Designing a nanobody against the phosphocarrier protein HPr

An aspartate at the center of five consecutive acidic residues marked the site on the target, the bacterial phosphocarrier protein HPr. Beside this charged stretch, beta strands presented a mixture of hydrophobic and polar side chains. All structures and binding outcomes described here were computed, not measured.

The target sequence was: MYTEKIVIKNKTGLHARPASELVELSSKFQSEIILMVEDDDEVNAKSIISVLSGGIMPDTEVLLQVEGTDEKEAGAALSEFLHNLPD

The starting nanobody, numbered sequentially rather than by an antibody scheme, was: EVQVVESGGGLVQPGGSLRLSCAASGFTSRERYLRMAWYRQAPGNQHERVAIITPLDRIDYPDSVKGRFTISRDNAKNTGYLQMNSLKSEDTAVYYCARARRGRRGLDDFAYWGQGTQVTVSS

Here is the predicted structure of the unmutated complex.
């Protein structure tokens, strides 16, 4: 399983266009892709409803968890995306 | 089948130390990262949380044990620990390991509990 702690640094967090782009990218991979937030809340990165409901604001720390046959490729792609979120 | 088993309890003198272990099995890879806690119960008292660690490695202790107790874990081994230093007679209790289940959000909302391990601090 690929895991990484990432701090969300863009101005909007995971809302609007960043949220839809995250879901679109995540949906290209076979792996399950989860952003774990405070208090065991899980955000399914393949579900736009889950991402928007997660309330991930600027400066939120998340635990990226990627598990599946393509987890190394997916983990690298999601890590790059999350570190380079547009404003 | 989920199992949670505490060990490392015993009899120690005041000022002594013990290290408790919490061995768990039956958890998925992701569930190993969920929050875990140590609770204690002395006879006639309610359960008291003495340490908690969250998925992002945030840790909290009540004032009664802060600076003396340290929670840690090894998620690869699915094992948690409680290092207890400078033990006092009031630390005498049964100590329980508590593990979260996916989809539970409350800080005290734990689904899996061990049988407990006795800690006795006596001269």
């Amino acid at each position: 399983m690929y895991t990484e702690k990432i701090v969300i640094k863009n101005k909007t967090g995971l809302h609007a266009r960043p949220a839809s782009e995250l879901v679109e990218l995540s949906s290209k991979f076979q792996s399950e892709i989860i952003l774990m937030v405070e208090d065991d809340d899980e955000v399914n990165a393949k579900s736009i409803i889950s991402v928007l409901s997660g309330g991930i604001m600027p400066d939120t720390e998340v635990l990226l968890q990627v598990e599946g046959t393509d987890e190394k490729e997916a983990g690298a792609a999601l890590s790059e995306f999350l570190h380079n979120l547009p404003d | 089948e989920v199992q949670v088993v505490e060990s490392g309890g015993g009899l120690v003198q005041p000022g002594g130390s013990l290290r408790l272990s919490c061995a768990a099995s039956g958890f998925t890879s992701r569930e190993r990262y969920l929050r875990m806690a140590w609770y204690r119960q002395a006879p006639g008292n309610q359960h008291e949380r003495v340490a908690i660690i969250t998925p992002l490695d945030r840790i909290d202790y009540p004032d009664s044990v802060k600076g003396r107790f340290t929670i840690s874990r090894d998620n690869a081994k699915n094992t948690g620990y409680l290092q207890m230093n400078s033990l006092k007679s009031e630390d005498t209790a049964v100590y329980y390991c508590a593990r979260a289940r996916r989809g539970r959000r409350g800080l005290d909302d734990f689904a899996y509990w061990g049988q407990g391990t006795q800690v006795t601090v006596s001269s």

In the starting model, binder R35 in CDR1 held that central aspartate, target D40. Binder Y33, L34, P55 and L56 covered the strands around target M36 and L63, while CDR3 reached target D41 and E42. Each design was made from the current lead, the best so far, and compared with it.

Swapping in R35K+R58N left the nanobody a predicted binder of about equal strength. K35 reproduced arginine's salt bridge and backbone hydrogen bond to target D40. N58 exchanged a salt bridge with target E38 for a hydrogen bond, and binder T54 also bonded to that glutamate, perhaps compensating. The starting design remained the lead.

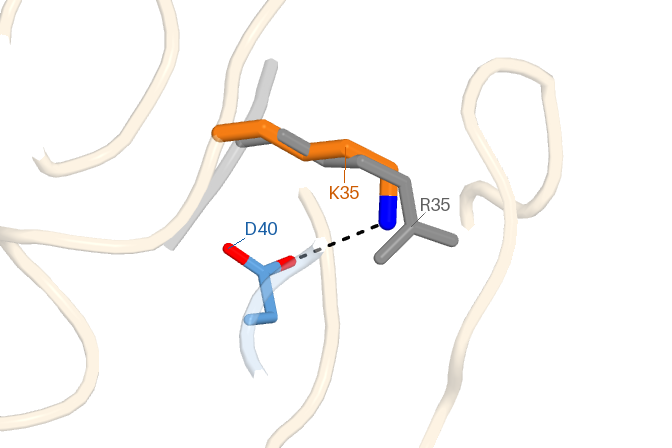
R35K beside target D40, with the old side chain gray, the new one orange and the target blue. Dashes in these pictures mark polar contacts in a single prediction; the description keeps to bonds found in a majority of the models.

Predicted affinity after R102Y+R104N stood roughly level with that of the current lead, and neither mutation was kept. Y102 stayed against target E42 and added a hydrogen bond, while binder R30 gained a salt bridge to the same residue. Position 104 only grazed the target before and after. The added bonds brought no evident benefit.

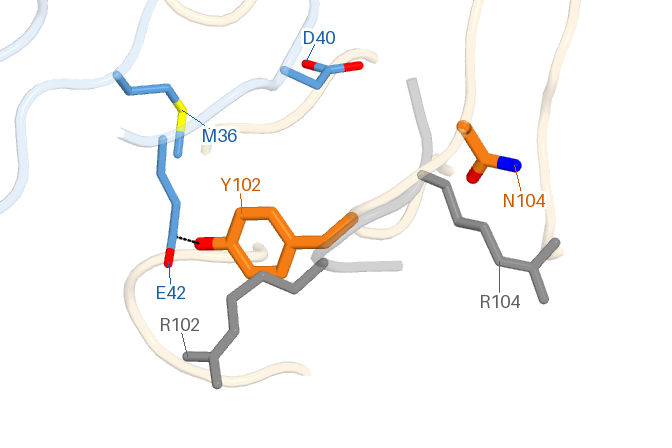
R102Y+R104N with target M36, D40 and E42.

Following A100Y+R102E, predicted binding was reduced. A100 had lain at the edge of target D40, and R102 against target E42, but the variant could not be placed reliably. A glutamate may have been repelled by the acidic stretch, or a tyrosine may have been too large there.

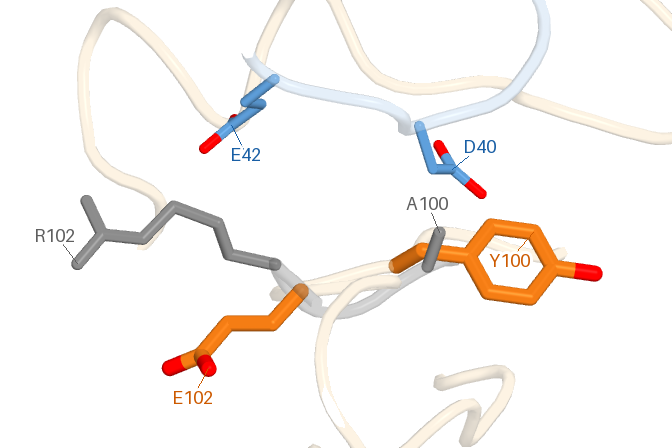
A100Y+R102E with target D40 and E42.

For L34G+D57G, computed affinity was compromised. The mutations removed a leucine that rested on target M36 and D40 and an aspartate paired with target K5. No dependable arrangement emerged. Lost packing or looser loops could have been responsible, but the effects of the two glycines could not be separated.

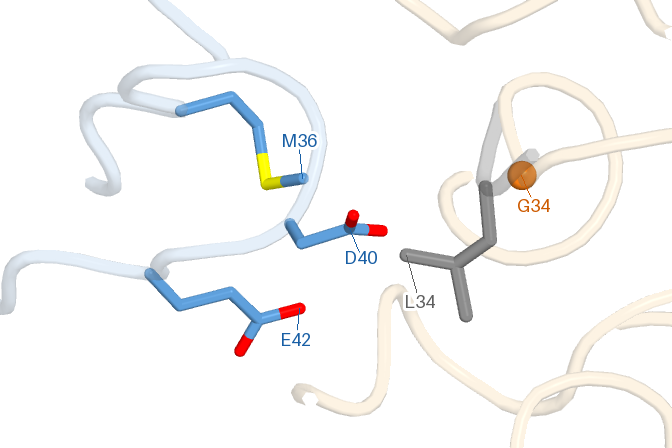
L34G with target M36, D40 and E42.

Once P55L+R58H was made, the modelled interaction was essentially preserved. L55 kept proline's contact with target M36 but touched L63 instead of D40. H58 gave up the salt bridge to target E38 for a hydrogen bond to E61. These exchanges apparently balanced, and the lead was unchanged.

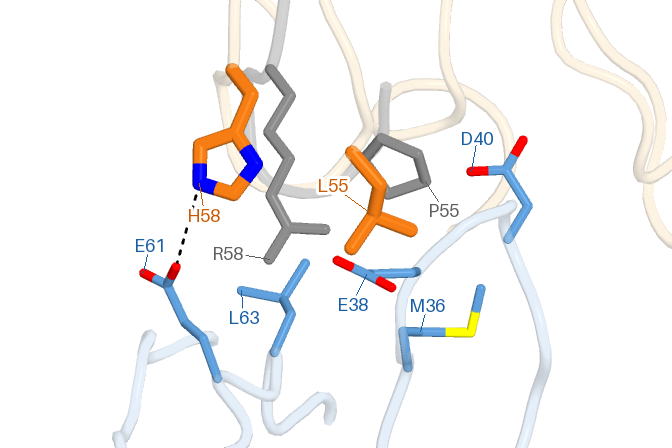
P55L+R58H with target M36, E38, D40, E61 and L63.

Swapping in R30F+L34Y made the nanobody a stronger predicted binder. F30 lost arginine's salt bridge to target E32 but lay across E32, I34 and Q65 and extended to M1 and E67. Binder Y34 stayed on target M36 and reached E42, forming a hydrogen bond. Aromatic rings plausibly suited this exposed sheet, since they can cover both hydrophobic residues and the carbon stems of polar ones. Both mutations entered the lead, their individual contributions unknown.

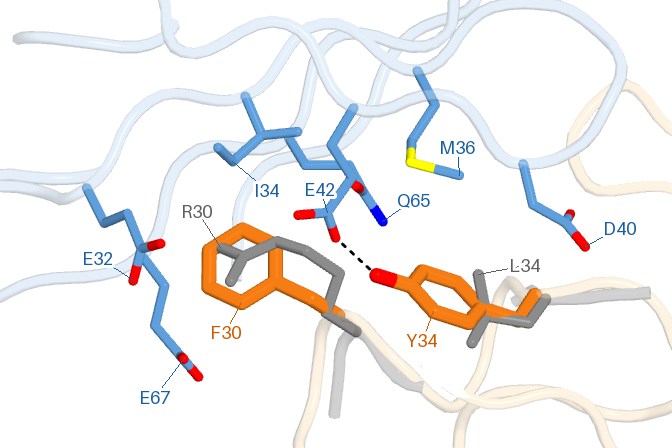
R30F+L34Y with target E32, I34, M36, E42, Q65 and E67.

Predicted affinity after Y33N+D57L stood below that of the current lead. N33 hydrogen-bonded to target Q65 but surrendered tyrosine's packing against M1, T3 and L63. L57 lost the salt bridge to target K5 and found no lasting partner. The new polar bond probably could not repay these losses.

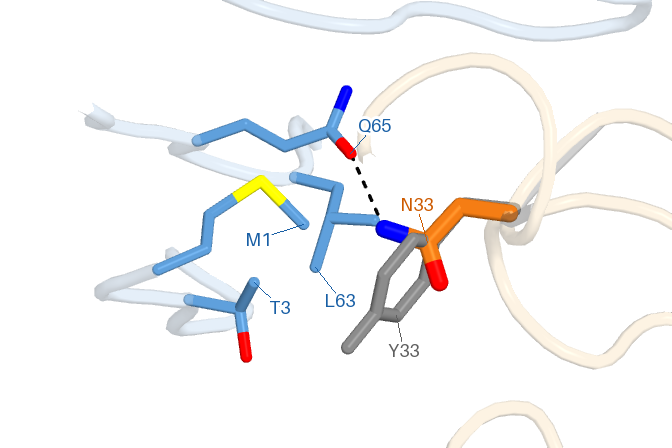
Y33N with target M1, T3, L63 and Q65.

Following D57G+A100N, predicted binding was enhanced. N100 formed a hydrogen bond to target D40, which alanine had hardly reached. G57 gave up the salt bridge to target K5, but neighboring binder L56 gained a backbone hydrogen bond to that lysine. Glycine may have let the loop adjust in a way leucine had not. The pair was carried forward.

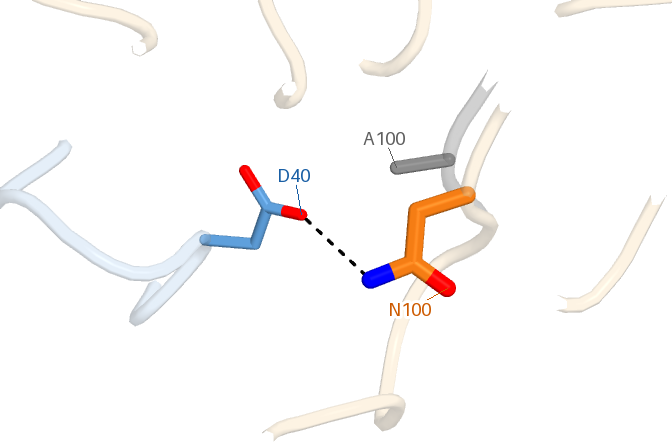
A100N with target D40.

For S29G+N100Q, computed affinity was severely compromised, and the model settled on no reliable complex. S29 had touched target M1 and hydrogen-bonded to E67, using a hydroxyl that glycine lacks. Glutamine retained the amide of N100, but its extra length may have spoiled the fit to target D40.

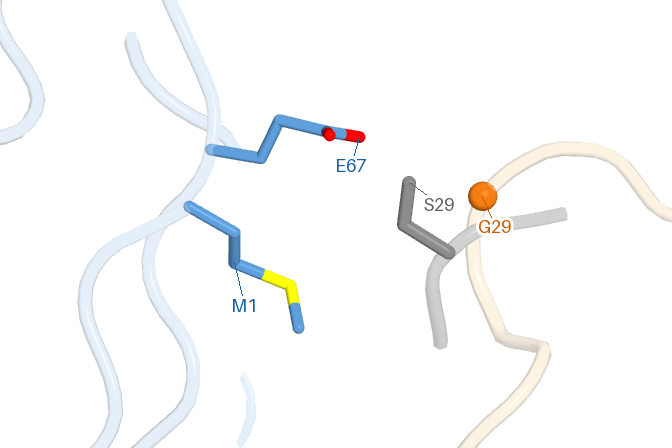
S29G, laid onto the earlier design's pose, with target M1 and E67.

Once S29I+R105L was made, the modelled interaction was greatly undermined. I29 touched target M1 and E67 but lacked serine's hydrogen bond. L105 lost the salt bridge to target D41 and merely brushed D39 and D40. Each mutation offered a hydrocarbon to a carboxylate that had had a polar partner, a likely source of the penalty.

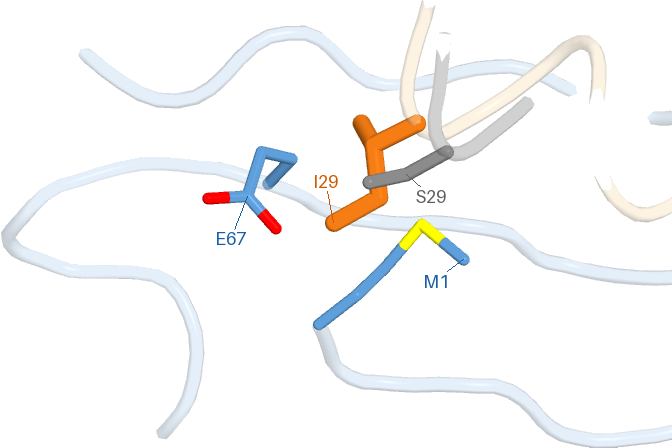
S29I with target M1 and E67.

Swapping in F30Y+T54I left the nanobody a much weaker predicted binder, with no trustworthy placement. Isoleucine could not supply threonine's side-chain hydrogen bond to target E38. Tyrosine added a hydroxyl to the ring lying over target I34 and Q65, where it may have lacked room. Either change could have been costly.

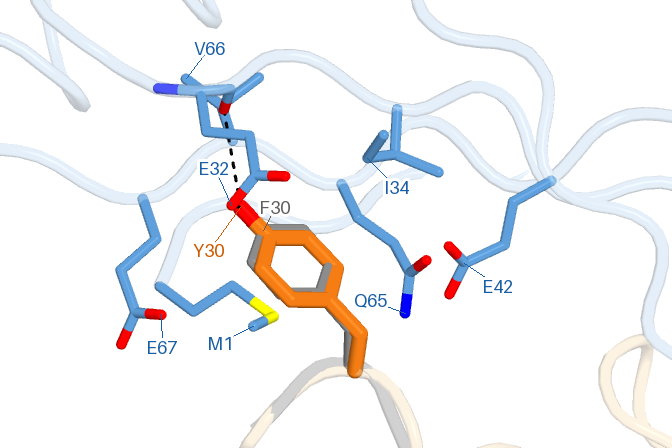
F30Y with target M1, E32, I34, Q65 and E67.

Predicted affinity after F30Y+L56Y stood far below that of the current lead. L56 had nestled among target E38, E61, V62 and L63, where a larger ring might not fit, although the variant's geometry was too uncertain to tell. F30Y had now appeared in two large losses, which cast suspicion on it without isolating it.

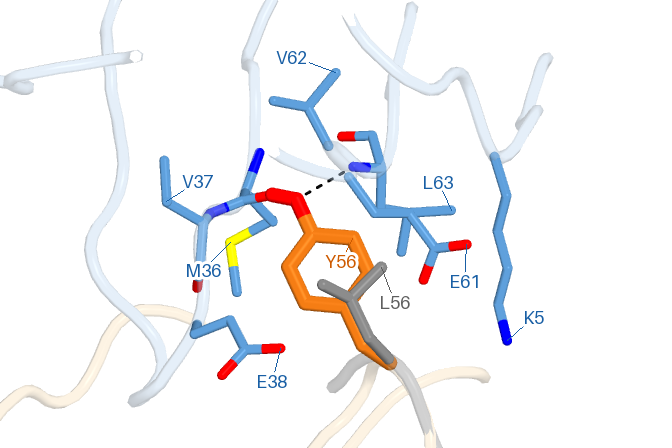
L56Y with target K5, E38, E61, V62 and L63.

Following R35K+R102K, predicted binding was enhanced. K35 kept the backbone hydrogen bond and packing at target D40 but moved its salt bridge to D39. Binder G106 gained a backbone hydrogen bond to target D39, and binder T54 settled against target E38. Meanwhile, K102 lost the salt bridges that R102 had by then formed with target E32 and E42. A closer fit around the acidic loop may have outweighed that loss. Because R35K had earlier been part of a neutral pair, the gain could have depended on R102K or on the intervening changes. This design became the current lead.

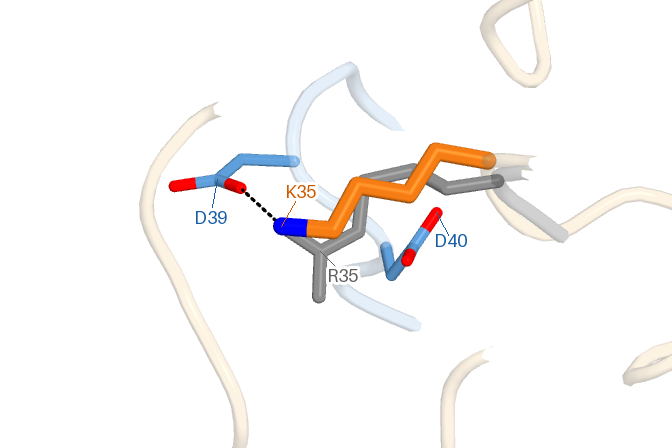
R35K with target D39 and D40.

For S29R+T54N, computed affinity was compromised. R29 replaced serine's hydrogen bond to target E67 with a salt bridge, and binder Y33 gained contact with target Q65. However, N54 scarcely reached target E38, which threonine had both bonded to and rested against. Adding a complementary charge was evidently not enough to carry the pair.

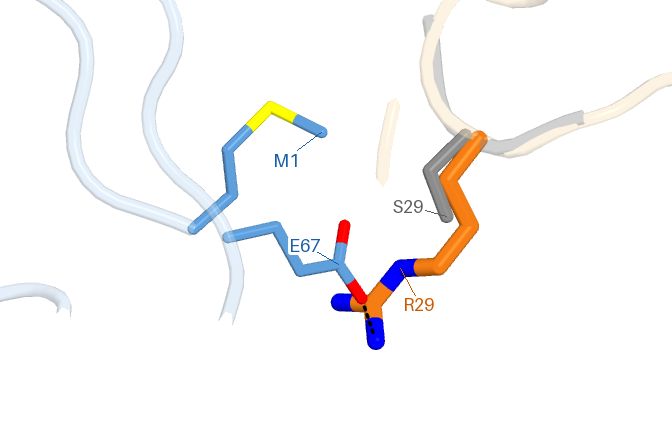
S29R with target M1 and E67.

Once K35N+N100H was made, the modelled interaction was greatly undermined. Asparagine removed the charge that had paired with target D39, and histidine replaced the amide bonded to target D40. No reliable structure resulted, so a weakened hold on the acidic stretch was only an inference.

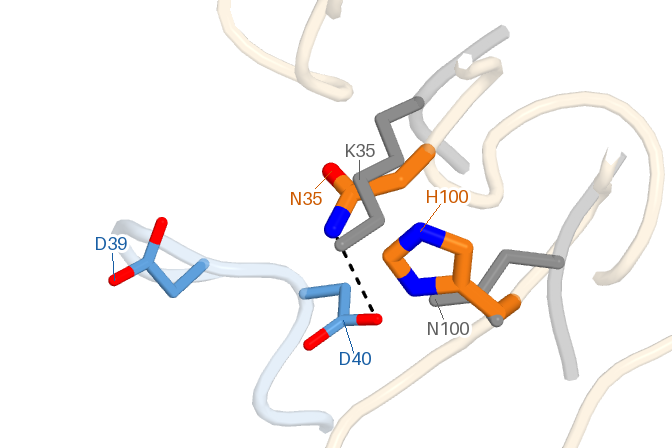
K35N+N100H with target D39 and D40.

Swapping in Y34M+R105K left the nanobody a much weaker predicted binder. M34 still lay against target M36, D40 and E42 but lacked tyrosine's hydrogen bond to E42. K105 kept the salt bridge to target D41, while its packing shifted there from D39. Binder L56 also lost its backbone bond to target K5, suggesting that the disturbance spread into CDR2.

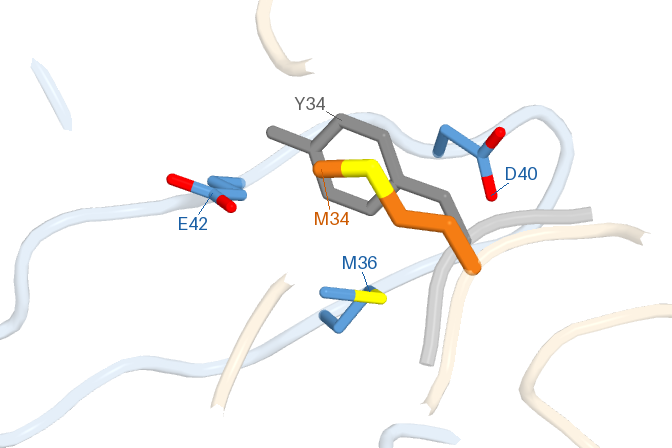
Y34M with target M36, D40 and E42.

Predicted affinity after Y33H+T54N stood far below that of the current lead. H33 remained on target L63 and added a hydrogen bond to Q65, but N54 again largely let go of target E38. Binder P55 lost contact with target D40, and binder L56 its bond to target K5. These losses apparently outweighed new contacts from binder F30 to target E67 and from binder K102 to target E42.

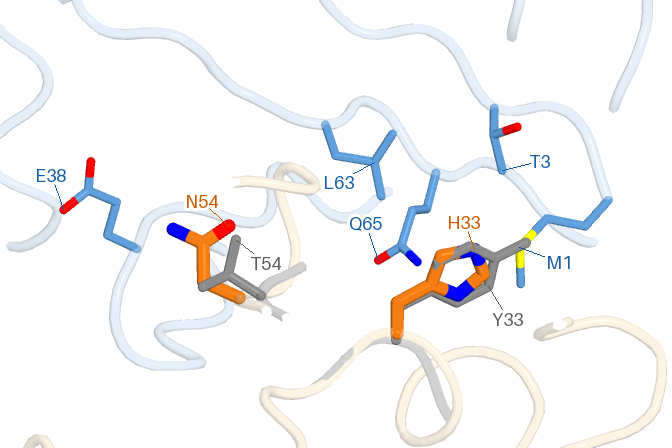
Y33H+T54N with target M1, T3, E38, L63 and Q65.

The best design overall carried R30F+L34Y+R35K+D57G+A100N+R102K. Its interface was modelled with confidence, and it was predicted to bind far better than the starting nanobody.

Its sequence was: EVQVVESGGGLVQPGGSLRLSCAASGFTSFERYYKMAWYRQAPGNQHERVAIITPLGRIDYPDSVKGRFTISRDNAKNTGYLQMNSLKSEDTAVYYCARNRKGRRGLDDFAYWGQGTQVTVSS

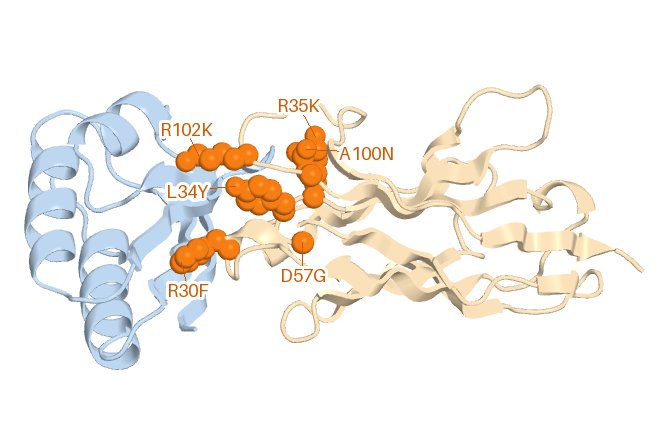
The final complex, with the target pale blue, the binder pale orange and side chains that differ from the start as orange spheres.

On this target, the predictions favored ring-shaped and hydrophobic side chains over the strands: binder F30 over target I34 and Q65, binder Y33 and L56 on target L63, and binder Y34 spanning target M36 and E42. Around the acidic residues they favored well-placed positive charges and short hydrogen-bond donors. Binder K35 and R105 paired with target D39 and D41, while binder S29, T54 and N100 bonded to target E67, E38 and D40, respectively. Salt bridges from binder positions 30, 57 and 102 could be given up, and positions 55, 58 and 104 tolerated the changes tried.

Because mutations came in pairs, the warnings were less certain for any single position. The predictions disfavored designs that removed or lengthened the short donors, replaced the tyrosines at binder positions 33 and 34, put tyrosine at 30 or 56, or brought a negative charge toward the acidic stretch. Even on so acidic a surface, they appeared to favor the right reach and shape over positive charge alone.